# Designing a nanobody against a DUF7344 domain-containing protein

Target, a DUF7344 domain-containing protein from Haloferacales: MEQQTNSVTTSTALELLKNPCRKALLQQLILVEQQPVHLDHLIGLLPDGNSPEAQAQLKTELHHIHLPKLADADVIAYNQTDETISYRSTRKIEKLIDFIDTSL

Starting nanobody, numbered sequentially along the chain: EVQLVESGGGLVQAGGSLRLSCAASGSIFDIFYIGWYRQAPGKQRVVVASIQSSGSISYSNSVKGRFTISRDNAKNTVYLQMNSLKPEDTAVYYCWLRVLGGNRYWGQGTQVTVSS

Co-folded model of the target and the binder:
């Protein structure tokens, strides 16, 4: 018996994953056991945040671009007031990440 | 169902080494991640090391350079070689795997105690 939490289209999933920042964010969310997780914690796990300026820039892009795209596709739940994120387990997204990482 | 059995824990002096093993059995399909978490007394369970299905390996900053994760696919076994152990490494170590889009499975845990 299979469980599915949402039914994202392949086109939408590929659009989400083409951006390295969104892919890296999802990979980190998959590994974090306790959720929801604070956005600042996730930024600290991503590869581009070596300075306060880079972290602020990354946070702005996540807030305005990437988190809305992921939330609209129901791949994450984003609470903007608390700045917390929960991953919504999506078999299609995970299969595509796995394919990209093993075959490309 | 999936069963995970850890072994290799014990008491060791600081600076010493231990090797943990985890044997996976049962209906194992579509493994996405396999690895090790640990839980120190009174603290949350945190990732120590993981292997993605691609073969990509990740370590927490606290163990980089000291711990090595490896996998034997033929035996469905994952290992954690722990060198240069510190008292701060004292914890219950849990073998863990996650299937694509689905369930997360935990072993029963094995105690590692590092004395000063």
């Amino acid at each position: 018996m299979e469980q599915q939490t949402n039914s994202v289209t392949t086109s939408t999933a590929l659009e989400l994953l083409k951006n390295p920042c969104r892919k890296a964010l999802l990979q980190q969310l998959i590994l974090v056991e306790q959720q929801p997780v604070h956005l600042d914690h996730l930024i600290g796990l991503l590869p581009d945040g070596n300075s306060p300026e880079a972290q602020a820039q990354l946070k702005t892009e996540l807030h305005h671009i990437h988190l809305p795209k992921l939330a609209d596709a129901d791949v994450i739940a984003y609470n903007q007031t608390d700045e917390t994120i929960s991953y919504r387990s999506t078999r299609k997204i995970e299969k595509l990440i796995d394919f990209i990482d093993t075959s490309l | 169902e999936v069963q995970l059995v850890e072994s290799g824990g014990g008491l060791v002096q600081a600076g010493g080494s231990l090797r943990l093993s985890c044997a996976a059995s049962g209906s194992i399909f579509d493994i996405f991640y396999i690895g090790w978490y640990r839980q120190a007394p009174g603290k949350q369970r945190v990732v120590v090391a993981s292997i993605q299905s691609s073969g990509s390996i990740s370590y927490s900053n606290s163990v980089k350079g000291r711990f090595t994760i490896s996998r034997d696919n033929a035996k469905n076994t994952v290992y954690l070689q722990m060198n240069s152990l510190k008292p701060e490494d004292t914890a219950v170590y849990y073998c863990w795997l996650r299937v694509l889009g689905g369930n997360r499975y935990w072993g029963q845990g094995t105690q590692v105690t590092v004395s000063s």

All structures and binding effects here are model predictions, and experiments might show something different.

## Phe32→His

The first candidate changed the binder's Phe32 to His in CDR1, and it scored below the starting design. Phe32 had rested against the target's Ile30, Glu94, Ile97 and Asp98, whereas His left the complex without a reliable pose. A smaller, more polar ring was probably a poor partner for the two isoleucines.

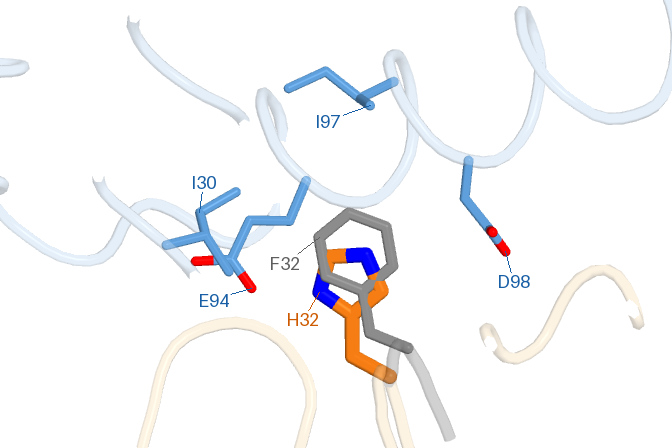
Phe32→His beside target Ile30, Glu94, Ile97 and Asp98, with the old side chain in gray, the new one in orange and target residues in blue. The close-ups each come from a single predicted structure, whose polar contacts are dashed; the discussion ignores those that don't recur across predictions.

## Ser50→Asp

Ser50→Asp, in CDR2, left predicted binding about level. Ser had only grazed the target's Leu31, while Asp packed against it. The binder's Gln52 also gained packing on target Asp101, and its Arg104 a hydrogen bond to the Leu31 backbone. The cost of placing a charge beside leucine may have offset these additions, and Ser stayed.

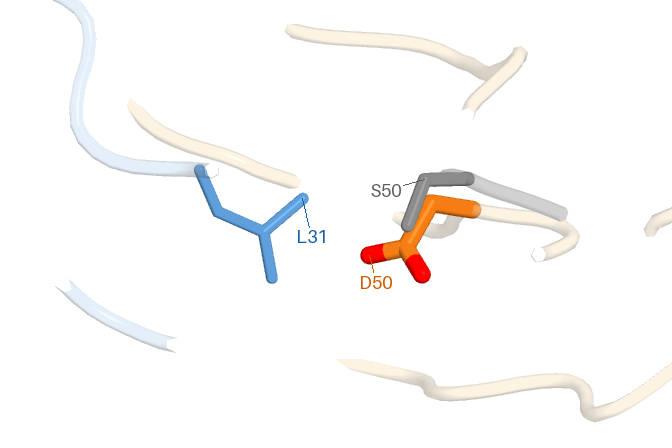
Ser50→Asp next to the target's Leu31.

## Leu100→Phe

In CDR3, Leu100→Phe brought a large predicted gain. Leu had made a backbone hydrogen bond to the target's Arg91 and packed on Glu94, Lys95 and Asp98. Phe kept all of this and added packing on Arg91. Charged side chains have nonpolar stems, and a flat ring plausibly covered them better.

Elsewhere, the binder's Asp30 gained a salt bridge to target Lys95 and its Ser54 a backbone hydrogen bond to Asp98, while Phe32 lost contact with Asp98. This candidate became the best design so far.

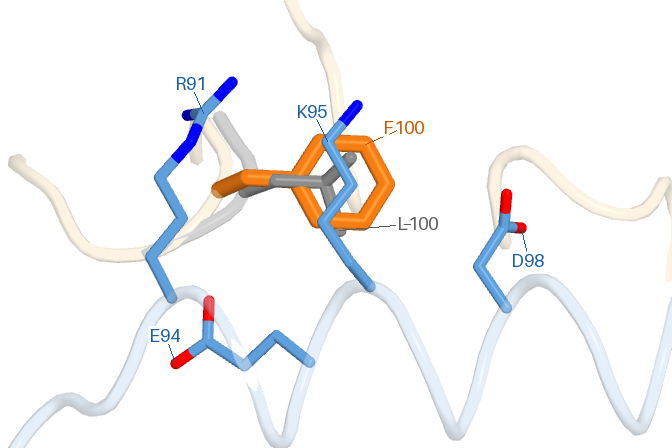
Leu100→Phe among target Arg91, Glu94, Lys95 and Asp98.

## Gln52→Tyr

Gln52→Tyr, in CDR2, was predicted to weaken binding greatly. The Gln amide had hydrogen-bonded to both Gln27 and Asp101 of the target, and with Tyr no dependable binding arrangement emerged. A bulky ring with one hydroxyl probably could not reproduce that bridge.

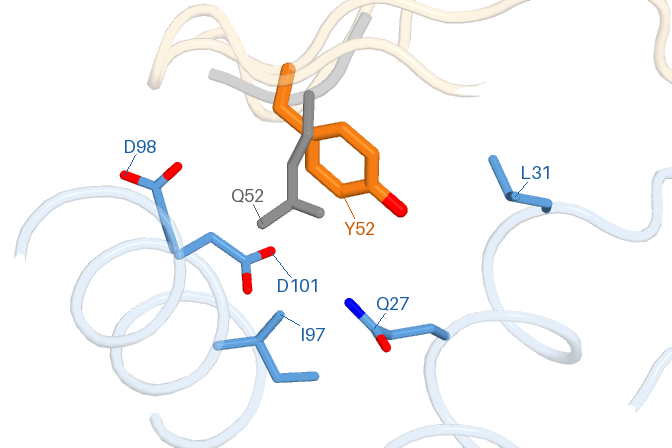
Gln52→Tyr with target Gln27, Leu31, Ile97, Asp98 and Asp101.

## Phe100→Trp

With Phe100→Trp, the candidate scored far below the best design so far. Phe had fitted against the target's Arg91, Glu94, Lys95 and Asp98, but the Trp version could not be placed with confidence. Being aromatic was not enough, perhaps because the double ring was too large.

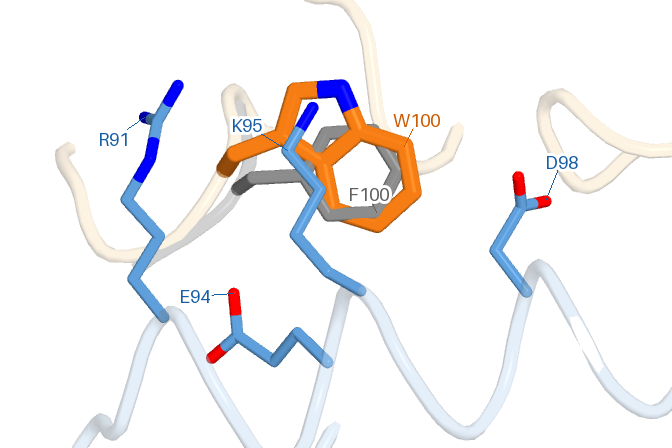
Phe100→Trp near target Arg91, Glu94, Lys95 and Asp98.

## Phe100→Gln

A large predicted loss followed Phe100→Gln. The ring's packing between target Arg91 and Asp98 gave way to an uncertain pose. Although Gln can hydrogen-bond with charged groups, this patch seemed to favor a nonpolar cover.

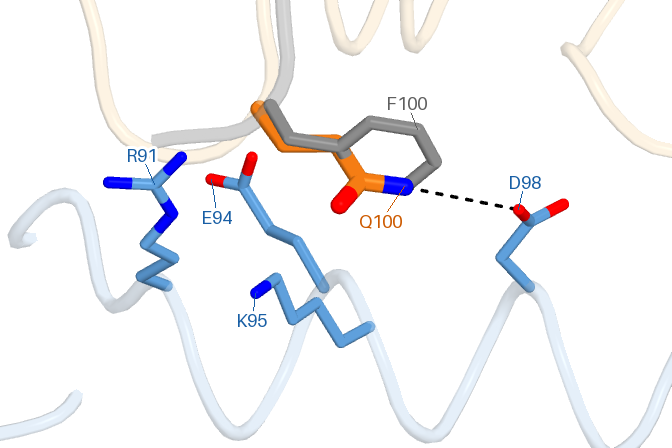
Phe100→Gln with the target's Arg91, Glu94, Lys95 and Asp98.

## Asp30→Ser and Tyr33→Phe

Two CDR1 changes, Asp30→Ser and Tyr33→Phe, together scored below the best design so far. Ser gave up Asp's salt bridges to target Arg91 and Lys95, while Phe packed on Ile30 and Leu31 as Tyr had. The binder's framework Arg45 also lost its packing on target Glu33. This candidate could not separate the effect of the missing charge from that of the missing hydroxyl.

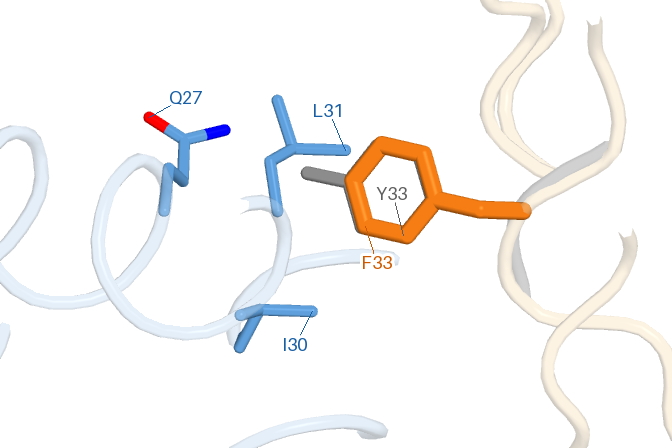
Tyr33→Phe beside target Gln27, Ile30 and Leu31.

## Gly101→Pro

Gly101→Pro, in CDR3, was predicted to weaken binding sharply. Gly had formed a backbone hydrogen bond to the target's Glu94, and the Pro candidate had no trustworthy pose. Proline lacks a backbone NH and restricts how a loop can turn, either of which could explain the result.

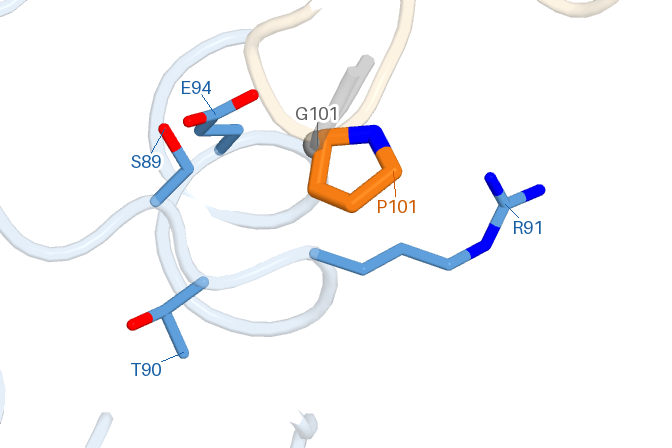
Gly101→Pro near target Ser89, Thr90, Arg91 and Glu94.

## Phe100→Asn

The Phe100→Asn candidate scored far below the best design so far. Where Phe had lain across four charged target residues, Asn yielded no convincing complex. Its short, polar side chain presumably offered their stems too little nonpolar surface.

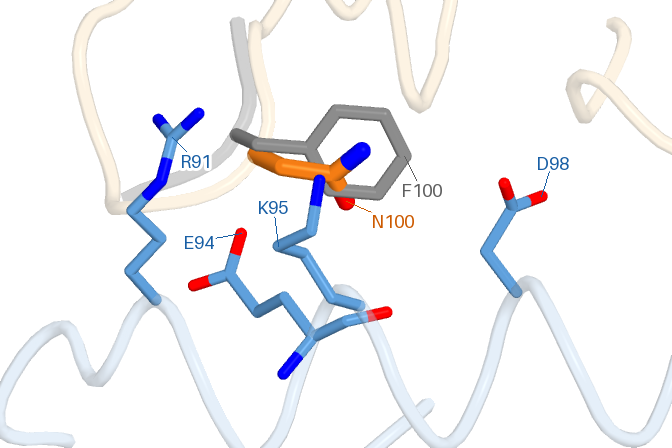
Phe100→Asn alongside target Arg91, Glu94, Lys95 and Asp98.

## Phe100→Met

Phe100→Met produced a predicted loss. Met preserved the backbone hydrogen bond to target Arg91 and the packing on Lys95 and Asp98, but no longer packed on Arg91 or Glu94. A flexible nonpolar chain apparently held the pose while covering less of the patch than the ring. Phe remained.

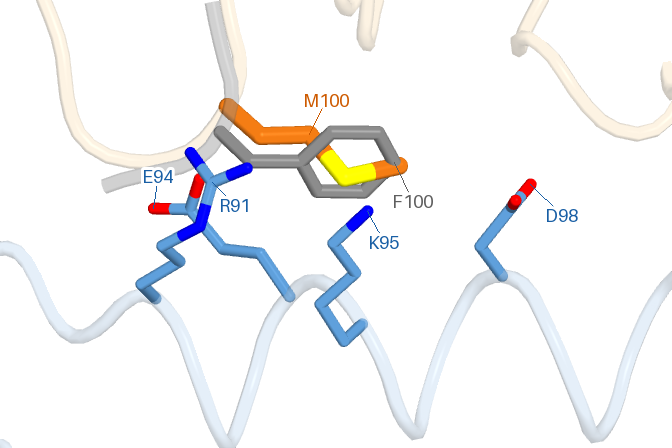
Phe100→Met against target Arg91, Glu94, Lys95 and Asp98.

## Arg98→Val

Predicted binding was essentially unchanged by Arg98→Val in CDR3. Arg had packed on the target's Ile30, hydrogen-bonded to Ser89 and formed a salt bridge with Glu94, whereas Val merely brushed Ile30. Polar contacts compete with water and may contribute little overall, though the contacts alone did not explain this tolerance. Arg was retained.

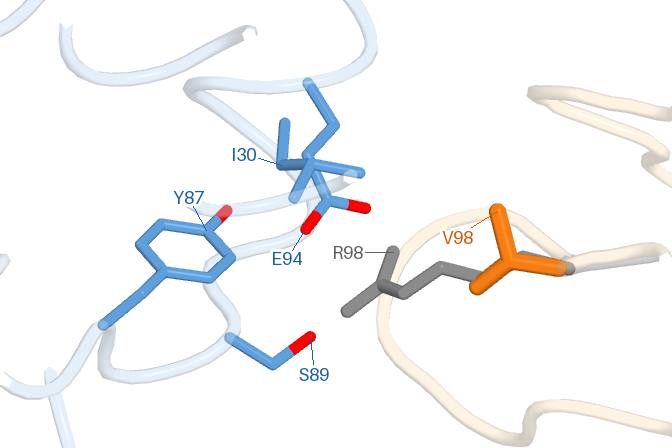
Arg98→Val with target Ile30, Tyr87, Ser89 and Glu94.

## Phe29→Ser and Val99→Thr

Combining Phe29→Ser in CDR1 with Val99→Thr in CDR3 gave a predicted gain. Binder position 29 had no lasting target contact before or after, and Thr99, like Val, only skimmed the target's Glu94. The contacts did not account for the gain, and neither change could be credited alone. Both were carried forward.

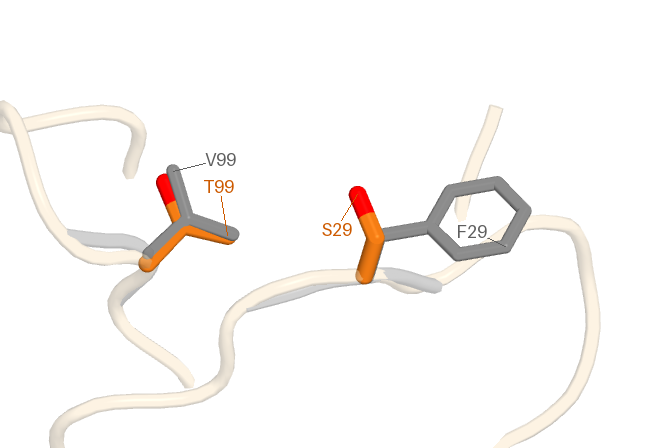
Val99→Thr and Phe29→Ser, with no target residue near enough to be drawn.

## Arg104→Ser

Arg104→Ser, in CDR3, was predicted to strengthen binding. Arg had hydrogen-bonded to the backbone of target Ile30, while Ser made no persistent contact. Holding a long, charged side chain in place may have cost more than that bond returned. This candidate became the best design so far.

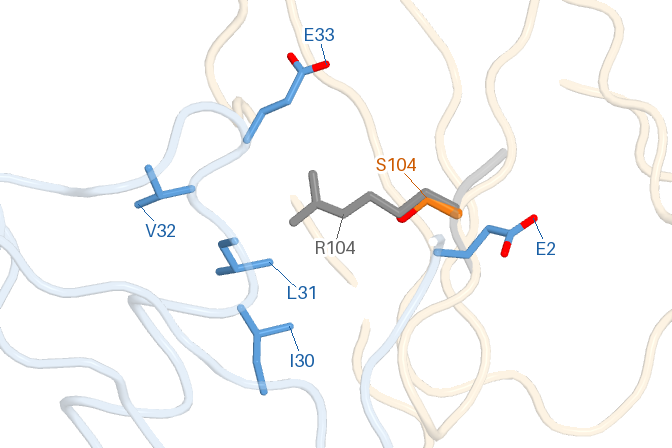
Arg104→Ser near target Glu2, Ile30, Leu31, Val32 and Glu33.

## Asp30→Gly

The Asp30→Gly candidate scored about the same as the best design so far. Gly lost both salt bridges, to target Arg91 and Lys95, and formed nothing stable in their place. The bridges therefore seemed dispensable, cautioning against blaming them for the earlier loss with Asp30→Ser and Tyr33→Phe. Asp stayed.

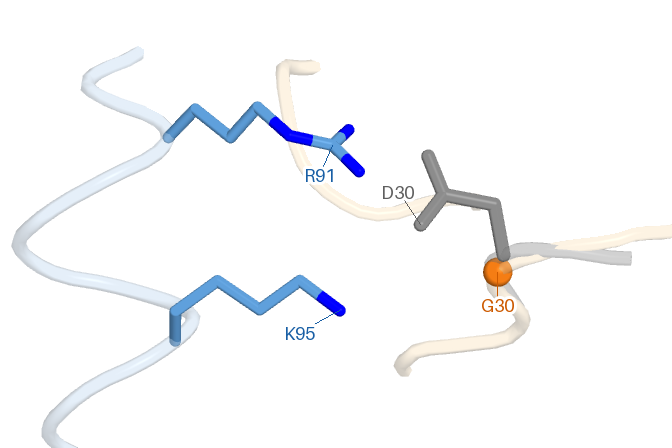
Asp30→Gly beside target Arg91 and Lys95.

## Ser54→His and Phe100→Asp

Pairing Ser54→His in CDR2 with Phe100→Asp led to a large predicted loss. Ser had packed on target Asp101 and Phe on the charged patch around Glu94, but the double change left the pose unresolved. Asp would have removed the ring and put a negative charge near target Glu94 and Asp98. That was a plausible cause, although His54 may also have contributed.

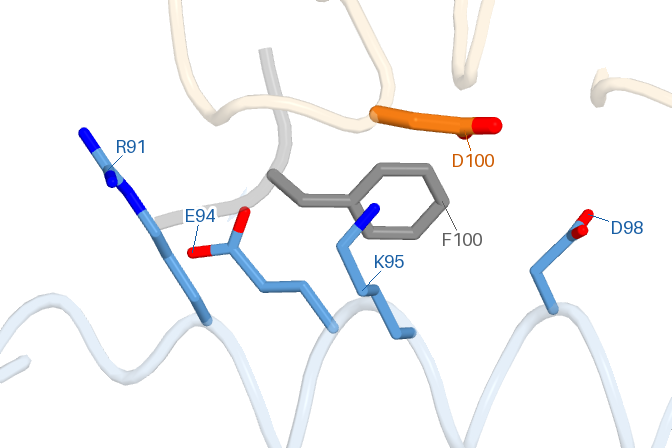
Phe100→Asp among target Arg91, Glu94, Lys95 and Asp98.

## Gly101→Arg

Gly101→Arg was predicted to weaken binding substantially. The backbone hydrogen bond to target Glu94 disappeared, and the new positive charge sat near target Arg91. The binder's Phe100 also lost its backbone bond to Arg91, while its Ser54 gained a backbone bond to Asp98 and packing on Thr102. Repulsion probably mattered, and together with the Pro result this suggested that the loop needed glycine's small size and flexibility.

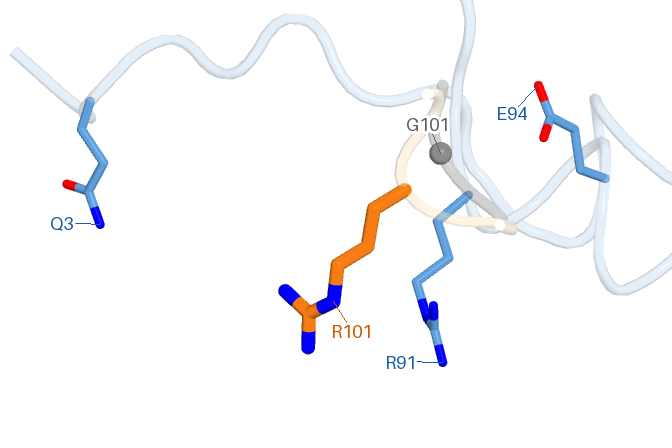
Gly101→Arg with target Gln3, Arg91 and Glu94.

## Phe100→Ser

Phe100→Ser scored far below the best design so far. No credible pose replaced the one in which Phe had covered target Arg91, Glu94, Lys95 and Asp98. Ser was probably too small and polar to provide that packing.

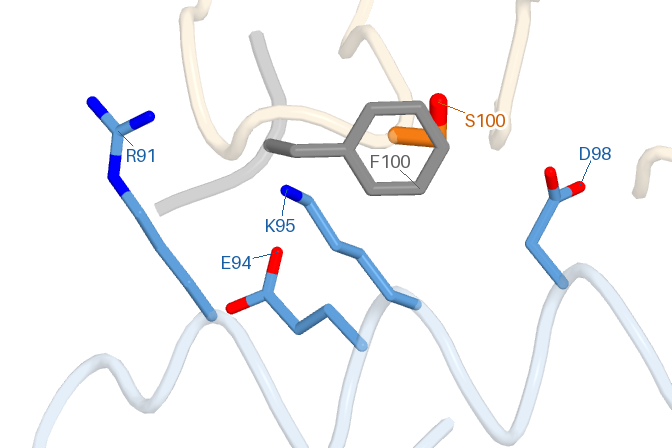
Phe100→Ser near the target's Arg91, Glu94, Lys95 and Asp98.

## The resulting design

The best design overall carried Phe29→Ser, Val99→Thr, Leu100→Phe and Arg104→Ser. It scored far above the starting nanobody, and its interface was predicted with confidence.

Final sequence: EVQLVESGGGLVQAGGSLRLSCAASGSISDIFYIGWYRQAPGKQRVVVASIQSSGSISYSNSVKGRFTISRDNAKNTVYLQMNSLKPEDTAVYYCWLRTFGGNSYWGQGTQVTVSS

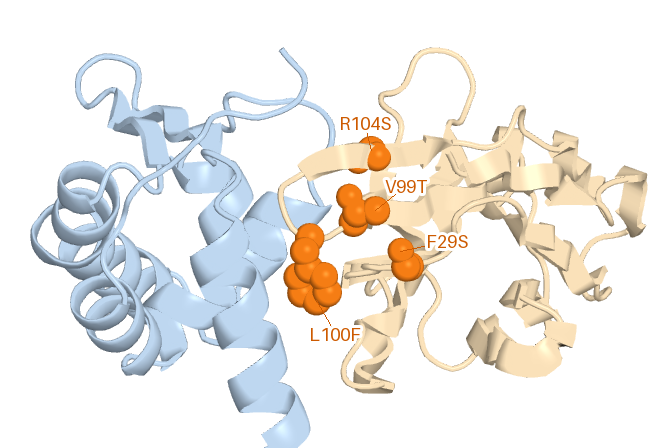
The whole final complex, with the target in pale blue, the binder in pale orange and side chains that differ from the start as orange spheres.

## What this target wants from a binder

The predictions favored a CDR3 that lay closely against the target's helical patch of Arg91, Glu94, Lys95 and Asp98. Phe suited binder position 100 best, ahead of Leu and Met and far ahead of Trp or polar residues. Gly was favored at 101, where the backbone bonded to target Glu94.

The models also preferred the binder's nonpolar Phe32 beside target Ile97, and its Gln52 amide bridging target Gln27 and Asp101. Binder Tyr33 and Trp96 covered target Leu31, and framework Tyr37, Gln44, Arg45 and Trp106 contacted the stretch from Leu31 to Gln34, though none was tested alone.

The salt bridges from binder positions 30 and 98 could each be removed with little predicted effect. Ser was favored over Arg at 104, and Ser29 with Thr99 was favored as a pair. The predictions argued against His at 32, Tyr at 52, Pro or Arg at 101, and polar or oversized side chains at 100.